# Designing a minibinder against FolD

The target is the bifunctional protein FolD, an enzyme of folate metabolism. The site combines several helices with a stretch of strands and loops, offering both nonpolar and charged side chains.

Target sequence: MSAKLINGKEIAAQVRQQVAAGVEARKQKGLRAPGLAVVLVGHDPASQVYVGNKRKACEQAGILSLSYDLPEDTSQAALEALVDELNENPAVDGILVQLPLPSHLDADPILVKIRPDKDVDGFHPYNIGRLMQRKPTLRPCTPAGVITLLDSIGTPYKGQHAVIVGASNIVGRPMSMELLLKGATTTVCHRFTDNLEKFVGEADILVAAVGKPGIIKGEWVKPGATVIDVGINRMDDGKLCGDVDFDAAAERAAYITPVPGGVGPMTIATLLENTLYAANVLHADT

Starting binder, 92 residues: SSDEEKRKRRREQLEKYERQLMMLLWFSPGDEAMYELLESALQYVVFKQRNNPKVEDARKKAEEVVEKYKDDPDLRLVIRFVEHIIEFIEKN

Structure prediction before any mutation:
Amino acid sequence: MSAKLINGKEIAAQVRQQVAAGVEARKQKGLRAPGLAVVLVGHDPASQVYVGNKRKACEQAGILSLSYDLPEDTSQAALEALVDELNENPAVDGILVQLPLPSHLDADPILVKIRPDKDVDGFHPYNIGRLMQRKPTLRPCTPAGVITLLDSIGTPYKGQHAVIVGASNIVGRPMSMELLLKGATTTVCHRFTDNLEKFVGEADILVAAVGKPGIIKGEWVKPGATVIDVGINRMDDGKLCGDVDFDAAAERAAYITPVPGGVGPMTIATLLENTLYAANVLHADT
Amino acid sequence: SSDEEKRKRRREQLEKYERQLMMLLWFSPGDEAMYELLESALQYVVFKQRNNPKVEDARKKAEEVVEKYKDDPDLRLVIRFVEHIIEFIEKN
Repeated sequence: MSAKLINGKEIAAQVRQQVAAGVEARKQKGLRAPGLAVVLVGHDPASQVYVGNKRKACEQAGILSLSYDLPEDTSQAALEALVDELNENPAVDGILVQLPLPSHLDADPILVKIRPDKDVDGFHPYNIGRLMQRKPTLRPCTPAGVITLLDSIGTPYKGQHAVIVGASNIVGRPMSMELLLKGATTTVCHRFTDNLEKFVGEADILVAAVGKPGIIKGEWVKPGATVIDVGINRMDDGKLCGDVDFDAAAERAAYITPVPGGVGPMTIATLLENTLYAANVLHADT
Repeated sequence: SSDEEKRKRRREQLEKYERQLMMLLWFSPGDEAMYELLESALQYVVFKQRNNPKVEDARKKAEEVVEKYKDDPDLRLVIRFVEHIIEFIEKN
């Protein structure tokens, strides 16, 4: 393997330490701890693990974790009222409602009800619109995390061709906006793209975010490219893999993210960054 | 029929566990123990889904990994989740 691994676990740990230092700097100035409200509806064991990981990361960074563990039968109206209360709470810089919700609850009006300046996941339409208009505030965590990975290896965005394979609202679309903001020339490929191999072969920066194992052949990768694999797929033996044929791509790329241990770890780290940013910049008066 | 609905519900629950395990692995901050727990559980789920002849080996491996880490308080929630999956597969 000739490519250097982009170690997302190590880079995420560095980001968490930087956040902790930023929180400590606030404390030294006599400012309140940033607050993250985490709302969990029901008792799904996997959701408890997700929320537990986020709460632990908050504690380690010195961010006040405000826990709202609601019964499974919580009504739509009660959940909406809680979000209204959290929107008005001056101790709360970020509001996170753990998905999925129980089937009787509609997540869409809940997520839009969250104030854009407390949307630490970064997916509120207002925040996405700000990113598109080159005036970002809170950024979507996965695409912003990818930028942090690319910055860590000294990526020269300007003059580079960035190819994003996948056009979802969660990753591909905001990822293309982040790379465009950095000054890369961007191409977004999707299920209607003819001759995907041609576009992949032109990429100085390749971002794969489709969710199909091996859809990106390693021999397509431009020699010396940086390969970011956002894909989440399962192999026949139960191991996790990305969208890119890793072994073959690693023989051609200069840099490559692994799956797991690449992009995914950046998500919680970026969530903490957004929470600190909200406290420092968006909510400086409280 | 009722038997068909039970088989459909069981298949759908295994698909849900698969997705949950994949996402937990993807988001994981890189703790070796957490990876080992989640990967062993995912292998067991996948082998059960596909009637893989090594499914009993996968079950034993998942149980071994749970036992290996059972006293680590930082892993309590993920161990509980893996145990829940093992119990579901054995009962259904």

Every structure and outcome here is computed, and none is measured. Edits always name binder residues.

## Round 1: P29R, R50H, H84Q

Binder loop residue P29 grazes target K9, R16 and P265. Binder R50 forms a salt bridge with target D236, and binder H84 rests on target P45. Do these edits give a better, worse or equivalent binder?

Prediction: A worse binder, so the starting design stays.

R29 hydrogen-bonds to target Q60 but sits near the positive target residues R16 and K56. H50 loses the salt bridge, while Q84 keeps its packing. Repulsion and the lost charge pair may both contribute.

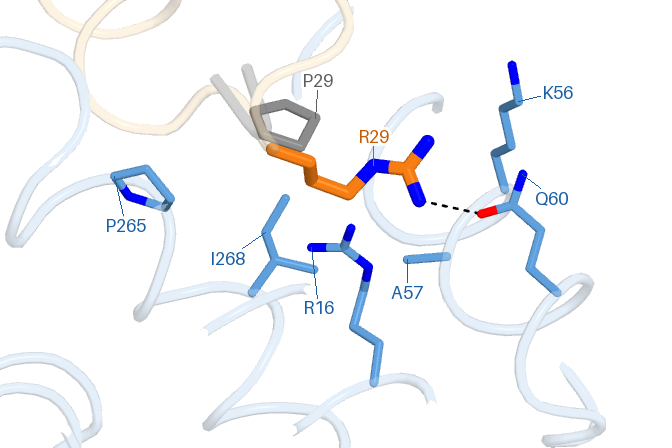
P29R, with the old side chain gray, the new one orange, and target residues including R16, K56 and Q60 blue. Only one of the repeated predictions is pictured each time, with dashes for its possible hydrogen bonds; the text follows the consensus of the predictions, so the two can differ.

## Round 2: M23E, F47Y

M23, in binder helix 1, lies against target Y50 and I232; F47, in helix 2, meets target D237. Would these edits weaken or strengthen binding?

Prediction: Neither, and they are not kept.

E23 loses target I232 but hydrogen-bonds to target Y50, perhaps an even trade. Y47 packs as the phenylalanine does.

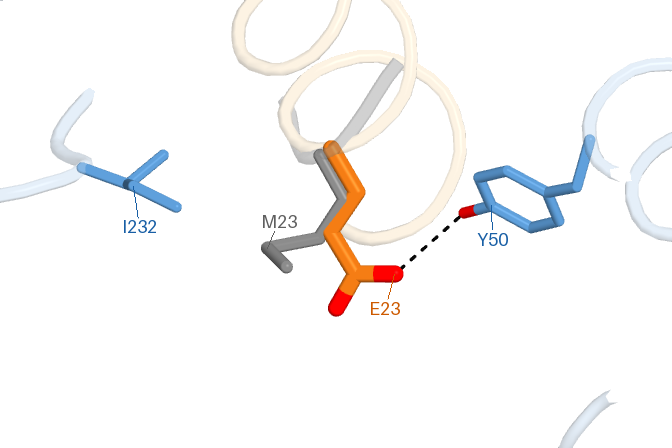
M23E beside target Y50 and I232.

## Round 3: Q20M, W26L

In binder helix 1, Q20 hydrogen-bonds to target D44 and Y50, while W26 nestles against target V230, I232, V263 and G264. Do these edits compromise recognition?

Prediction: Yes, severely. Both are dropped.

M20 retains only packing on target A46, and L26 reaches only target I232. Binder K16 also loses its salt bridge. Losing the hydrogen bonds, the broad aromatic ring or both could explain the decline.

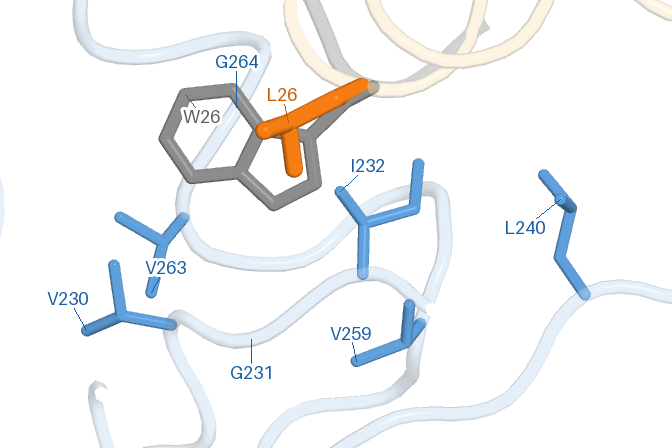
W26L among target V230, I232, V263 and G264.

## Round 4: M22I, L24K

Binder M22 spans target I232, N233, R234 and L240, and binder L24 covers target V49 and Y50. Is the edited binder better, worse or equivalent?

Prediction: Far worse, leaving the starting design in place.

The complex cannot be modelled reliably, so the new contacts are unknown. Placing a charge against a nonpolar patch is one plausible cause.

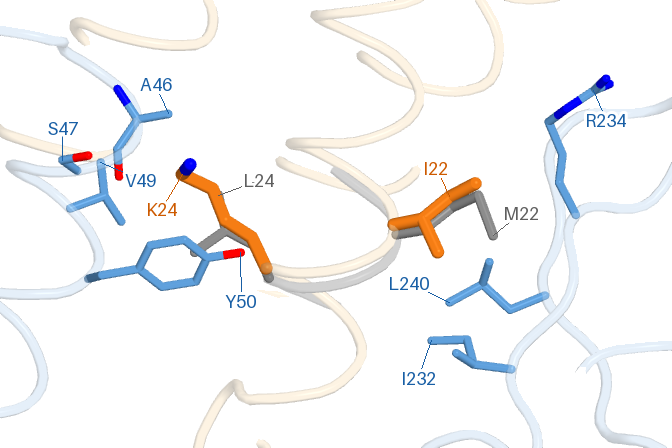
M22I and L24K with target V49, Y50, I232 and L240.

## Round 5: L25F, S28N, Q43A

Binder L25 leans on target L240, binder S28 skims target P265, and binder Q43 hydrogen-bonds to the backbone of target D237. Would binding become worse or better?

Prediction: Worse, so none carries forward.

F25 and N28 make much the same contacts as before, but A43 cannot supply the hydrogen bond, and binder M23 slips off target I232. Those losses may be responsible.

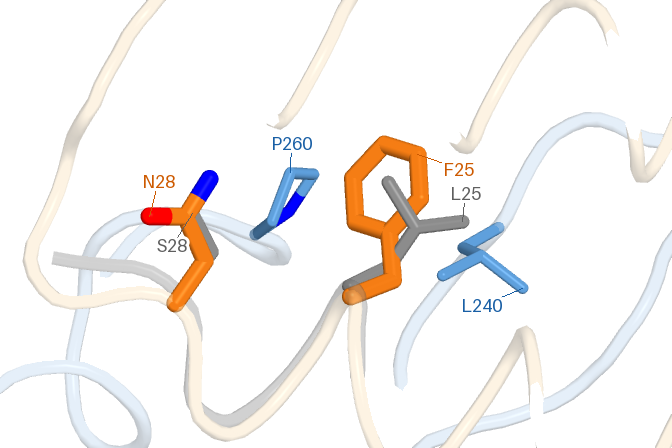
L25F and S28N with target L240 and P260.

## Round 6: K16T, L24R, Y35M

Binder K16 pairs with target D44, binder L24 sits on target V49 and Y50, and binder Y35 contacts target K9. Does recognition suffer?

Prediction: Yes, greatly. The edits are discarded.

R24 keeps its packing and hydrogen-bonds to target N53, but T16 loses the salt bridge and M35 only brushes target P260. Binder Q20 also releases target D44, so the damage probably has several sources.

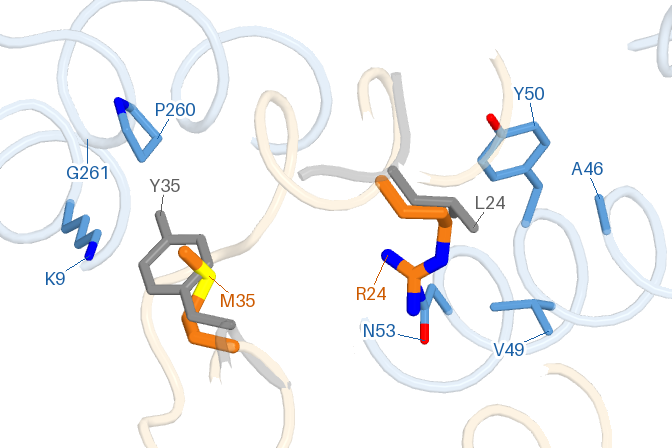
L24R and Y35M with target K9, V49, Y50, N53 and P260.

## Round 7: D74L, F81W

Binder loop residue D74 forms a salt bridge with target K56; F81, in binder helix 4, covers target P45 and A46. Is the result better, worse or equivalent?

Prediction: Worse, and the starting design remains.

L74 has no stable partner, and the larger W81 finds no new ones. The missing salt bridge is a likely cost.

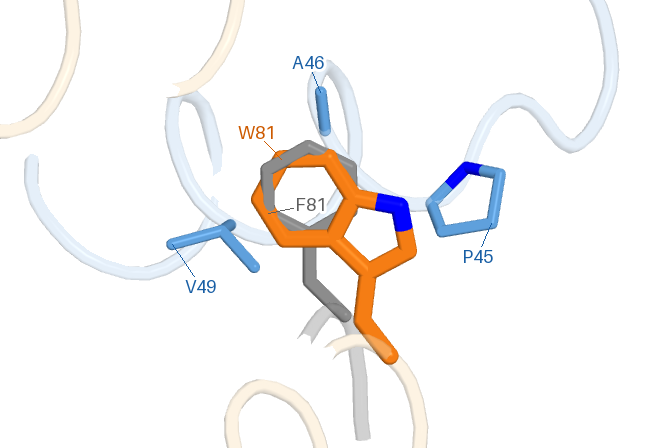
F81W beside target P45, A46 and V49.

## Round 8: M22V, M23W, W26L

All three original binder residues converge on target I232, with M22 also reaching target R234 and L240, and W26 target V230, V263 and G264. Would replacing them help or hurt binding?

Prediction: It would hurt, so they stay unchanged.

V22 and L26 hold only target I232, and W23 only target Y50. A tryptophan at binder position 23 apparently cannot make up for the packing lost nearby.

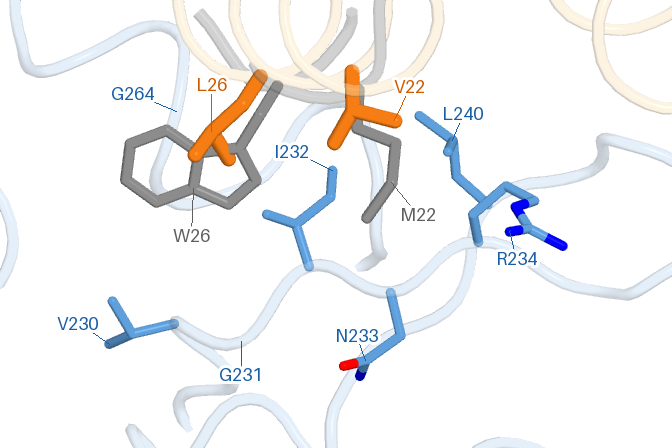
W26L and M22V with target V230, I232, R234 and L240.

## Round 9: M22Q, P29K, F81L

Binder M22 lies along target I232 to R234 and L240, binder P29 is close to target R16, and binder F81 meets target P45 and A46. Is recognition compromised?

Prediction: No, it is about the same. The edits are not adopted.

Q22 preserves most of the packing, and L81 adds target V49. K29 rests against target R16 despite their like charges, so small gains and costs may cancel.

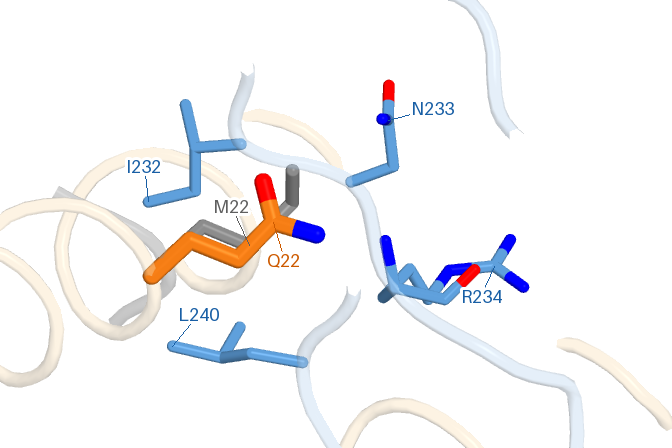
M22Q with target I232, N233, R234 and L240.

## Round 10: L25Q, L77M

Binder L25 contacts target L240, while L77, in binder helix 4, only grazes target Q48, V49 and G52. Is this binder better, worse or equivalent?

Prediction: Roughly equivalent, so nothing changes.

Q25 still meets target L240, suggesting that this contact tolerates a polar side chain. M77 settles on target Q48, but binder Q20 and M23 lose contacts with target Y50, possibly offsetting that gain.

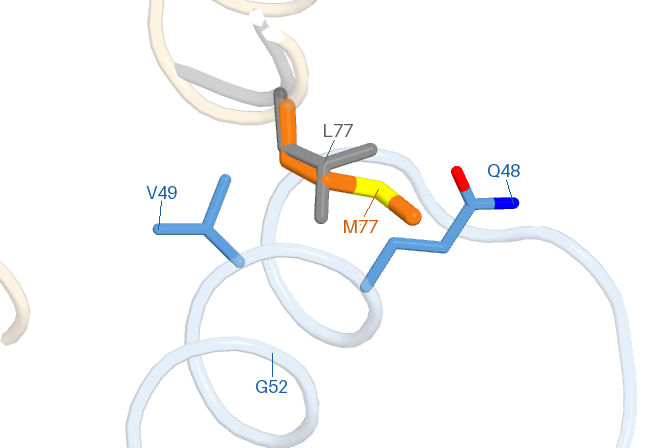
L77M near target Q48, V49 and G52.

## Round 11: L24T, F27I, L77S

Binder L24 covers target V49 and Y50, binder F27 rests on target T267, and binder L77 is loosely engaged. Would smaller side chains bind worse or better?

Prediction: Neither, and they are set aside.

T24 keeps both partners, I27 shifts to target Y50, and S77 meets target V49. A small, uncharged residue seems adequate at binder position 24.

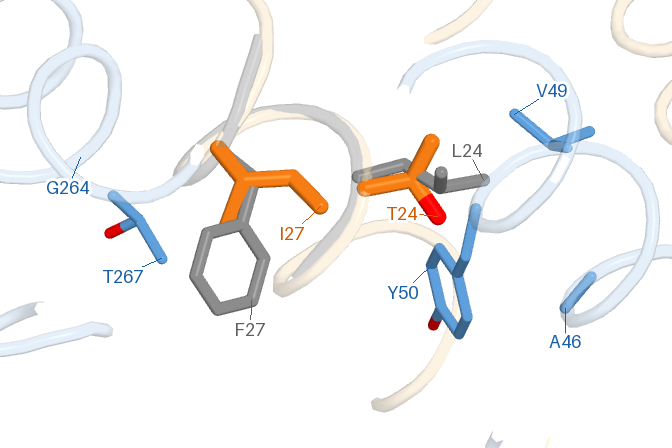
L24T and F27I with target V49, Y50 and T267.

## Round 12: M22A, L42V, R50K

Binder M22 and L42 both press on target R234, among other partners, and binder R50 pairs with target D236. Does trimming them impair recognition?

Prediction: No, it is essentially unaffected. The starting design is still the best design so far.

A22 retains only target R234 and V42 makes little contact, but K50 preserves the salt bridge. Binder W26 gains target L240, which may compensate.

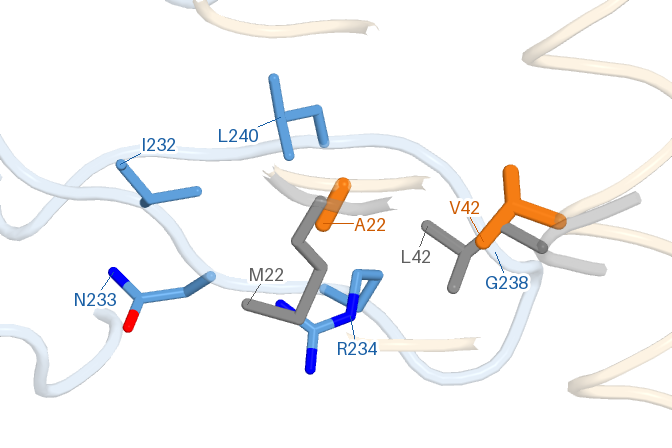
M22A and L42V with target I232, R234, G238 and L240.

## Round 13: M34I, L42V, F47L

Along binder helix 2, M34 brushes target N53, L42 contacts target R234 and G238, and F47 meets target D237. Do the edits leave it better, worse or equivalent?

Prediction: Far worse, and all are dropped.

I34 and L47 keep similar contacts, V42 loosens, and binder Q43 loses its hydrogen bond to target D237. Since L42V is tolerated in round 12, the contacts do not fully explain so large a fall.

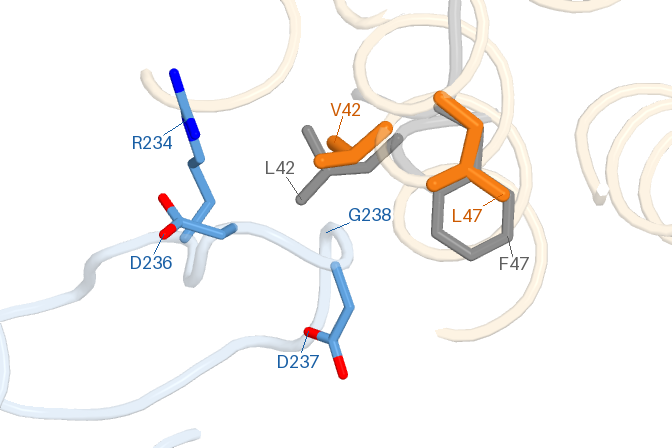
L42V and F47L with target R234, D237 and G238.

## Round 14: P29D, M34Q

Binder P29 makes only glancing contact with target K9, R16 and P265, as binder M34 does with target N53. Would these edits weaken or strengthen binding?

Prediction: Strengthen it. This becomes the best design so far.

D29 forms a salt bridge with target R16 and lies against target P265, while Q34 hydrogen-bonds to target N53. An acid plausibly suits this positive neighborhood better than arginine or lysine, though either edit could supply the gain.

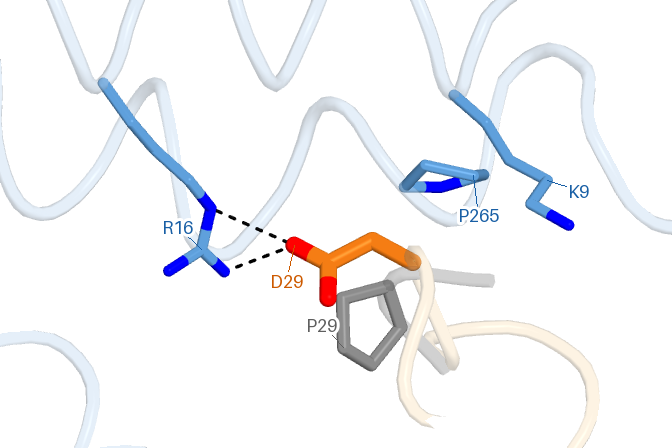
P29D with target K9, R16 and P265.

## Round 15: F27E, V78S, F81L

In the updated binder, F27 contacts target Y50 and T267, V78 meets target V49, and F81 covers target P45, A46 and V49. Do these edits compromise recognition?

Prediction: No, recognition improves. All three carry forward.

E27 and S78 touch the target only lightly, while L81 keeps all three partners. Binder W26 gains target T267, and binder E39 forms a salt bridge with target K239. The benefit may be indirect, and no single edit can claim it.

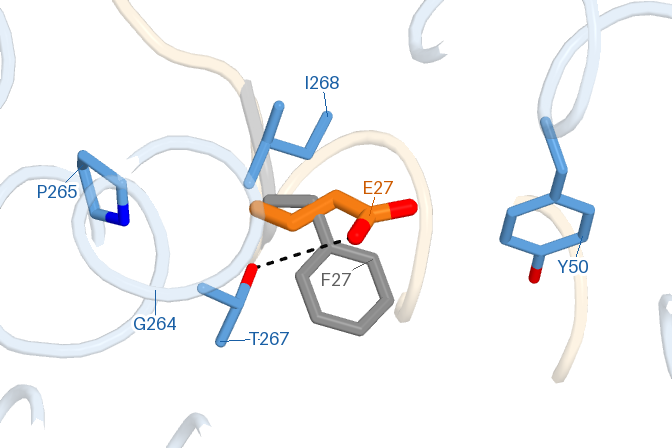
F27E among target Y50, P265, T267 and I268.

## Round 16: R19N, L77V, L81V

Binder R19 skims target Y50, binder L77 rests on target Q48, and binder L81 spans target P45, A46 and V49. Is the new binder better, worse or equivalent?

Prediction: Worse than the best design so far, which stands.

N19 remains peripheral and V77 adds target V49, but V81 reaches only target P45. Valine may be too short there.

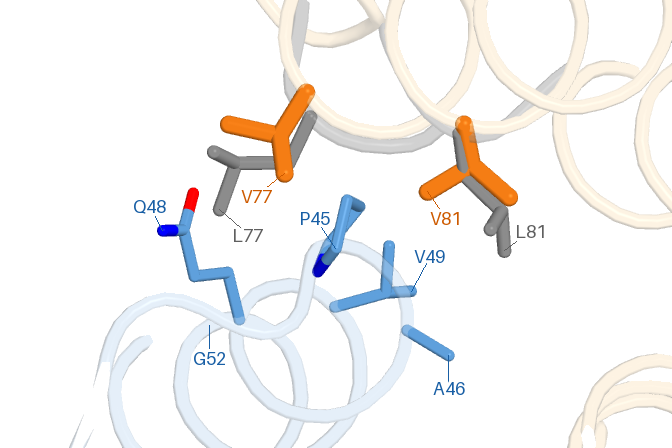
L81V and L77V with target P45, A46, Q48 and V49.

## What this target wants

The best design overall carries F27E, P29D, M34Q, V78S and F81L. It is predicted to bind better than the start, with a confidently modelled interface.

Final sequence: SSDEEKRKRRREQLEKYERQLMMLLWESDGDEAQYELLESALQYVVFKQRNNPKVEDARKKAEEVVEKYKDDPDLRLSIRLVEHIIEFIEKN

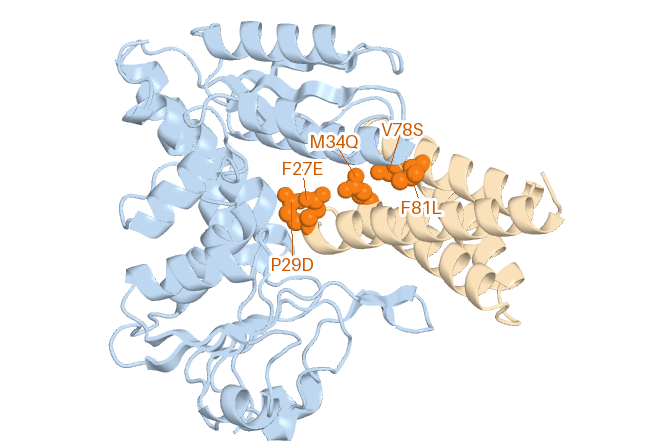
The final complex, with the target pale blue, the binder pale orange and the changed side chains as orange spheres.

The predictions favor an interface built on binder helix 1. W26 spreads across target I232, V263, G264 and T267, an uncharged residue at binder position 24 covers target V49 and Y50, and binder K16 and Q20 hold target D44. Binder position 22 is more forgiving, accepting glutamine or alanine.

Around that core, they favor complementary polar groups on the binder: an acid at 29 for target R16, an amide at 34 for target N53, a hydrogen-bond donor at 43 for the backbone of target D237, and a positive charge at 50 for target D236. At binder position 81, leucine appears large enough to cover target P45, A46 and V49.

The predictions argue against shrinking binder W26, placing a positive charge at 24, shortening 81 to valine, or giving up salt bridges. Because every round combines edits, each preference remains an inference.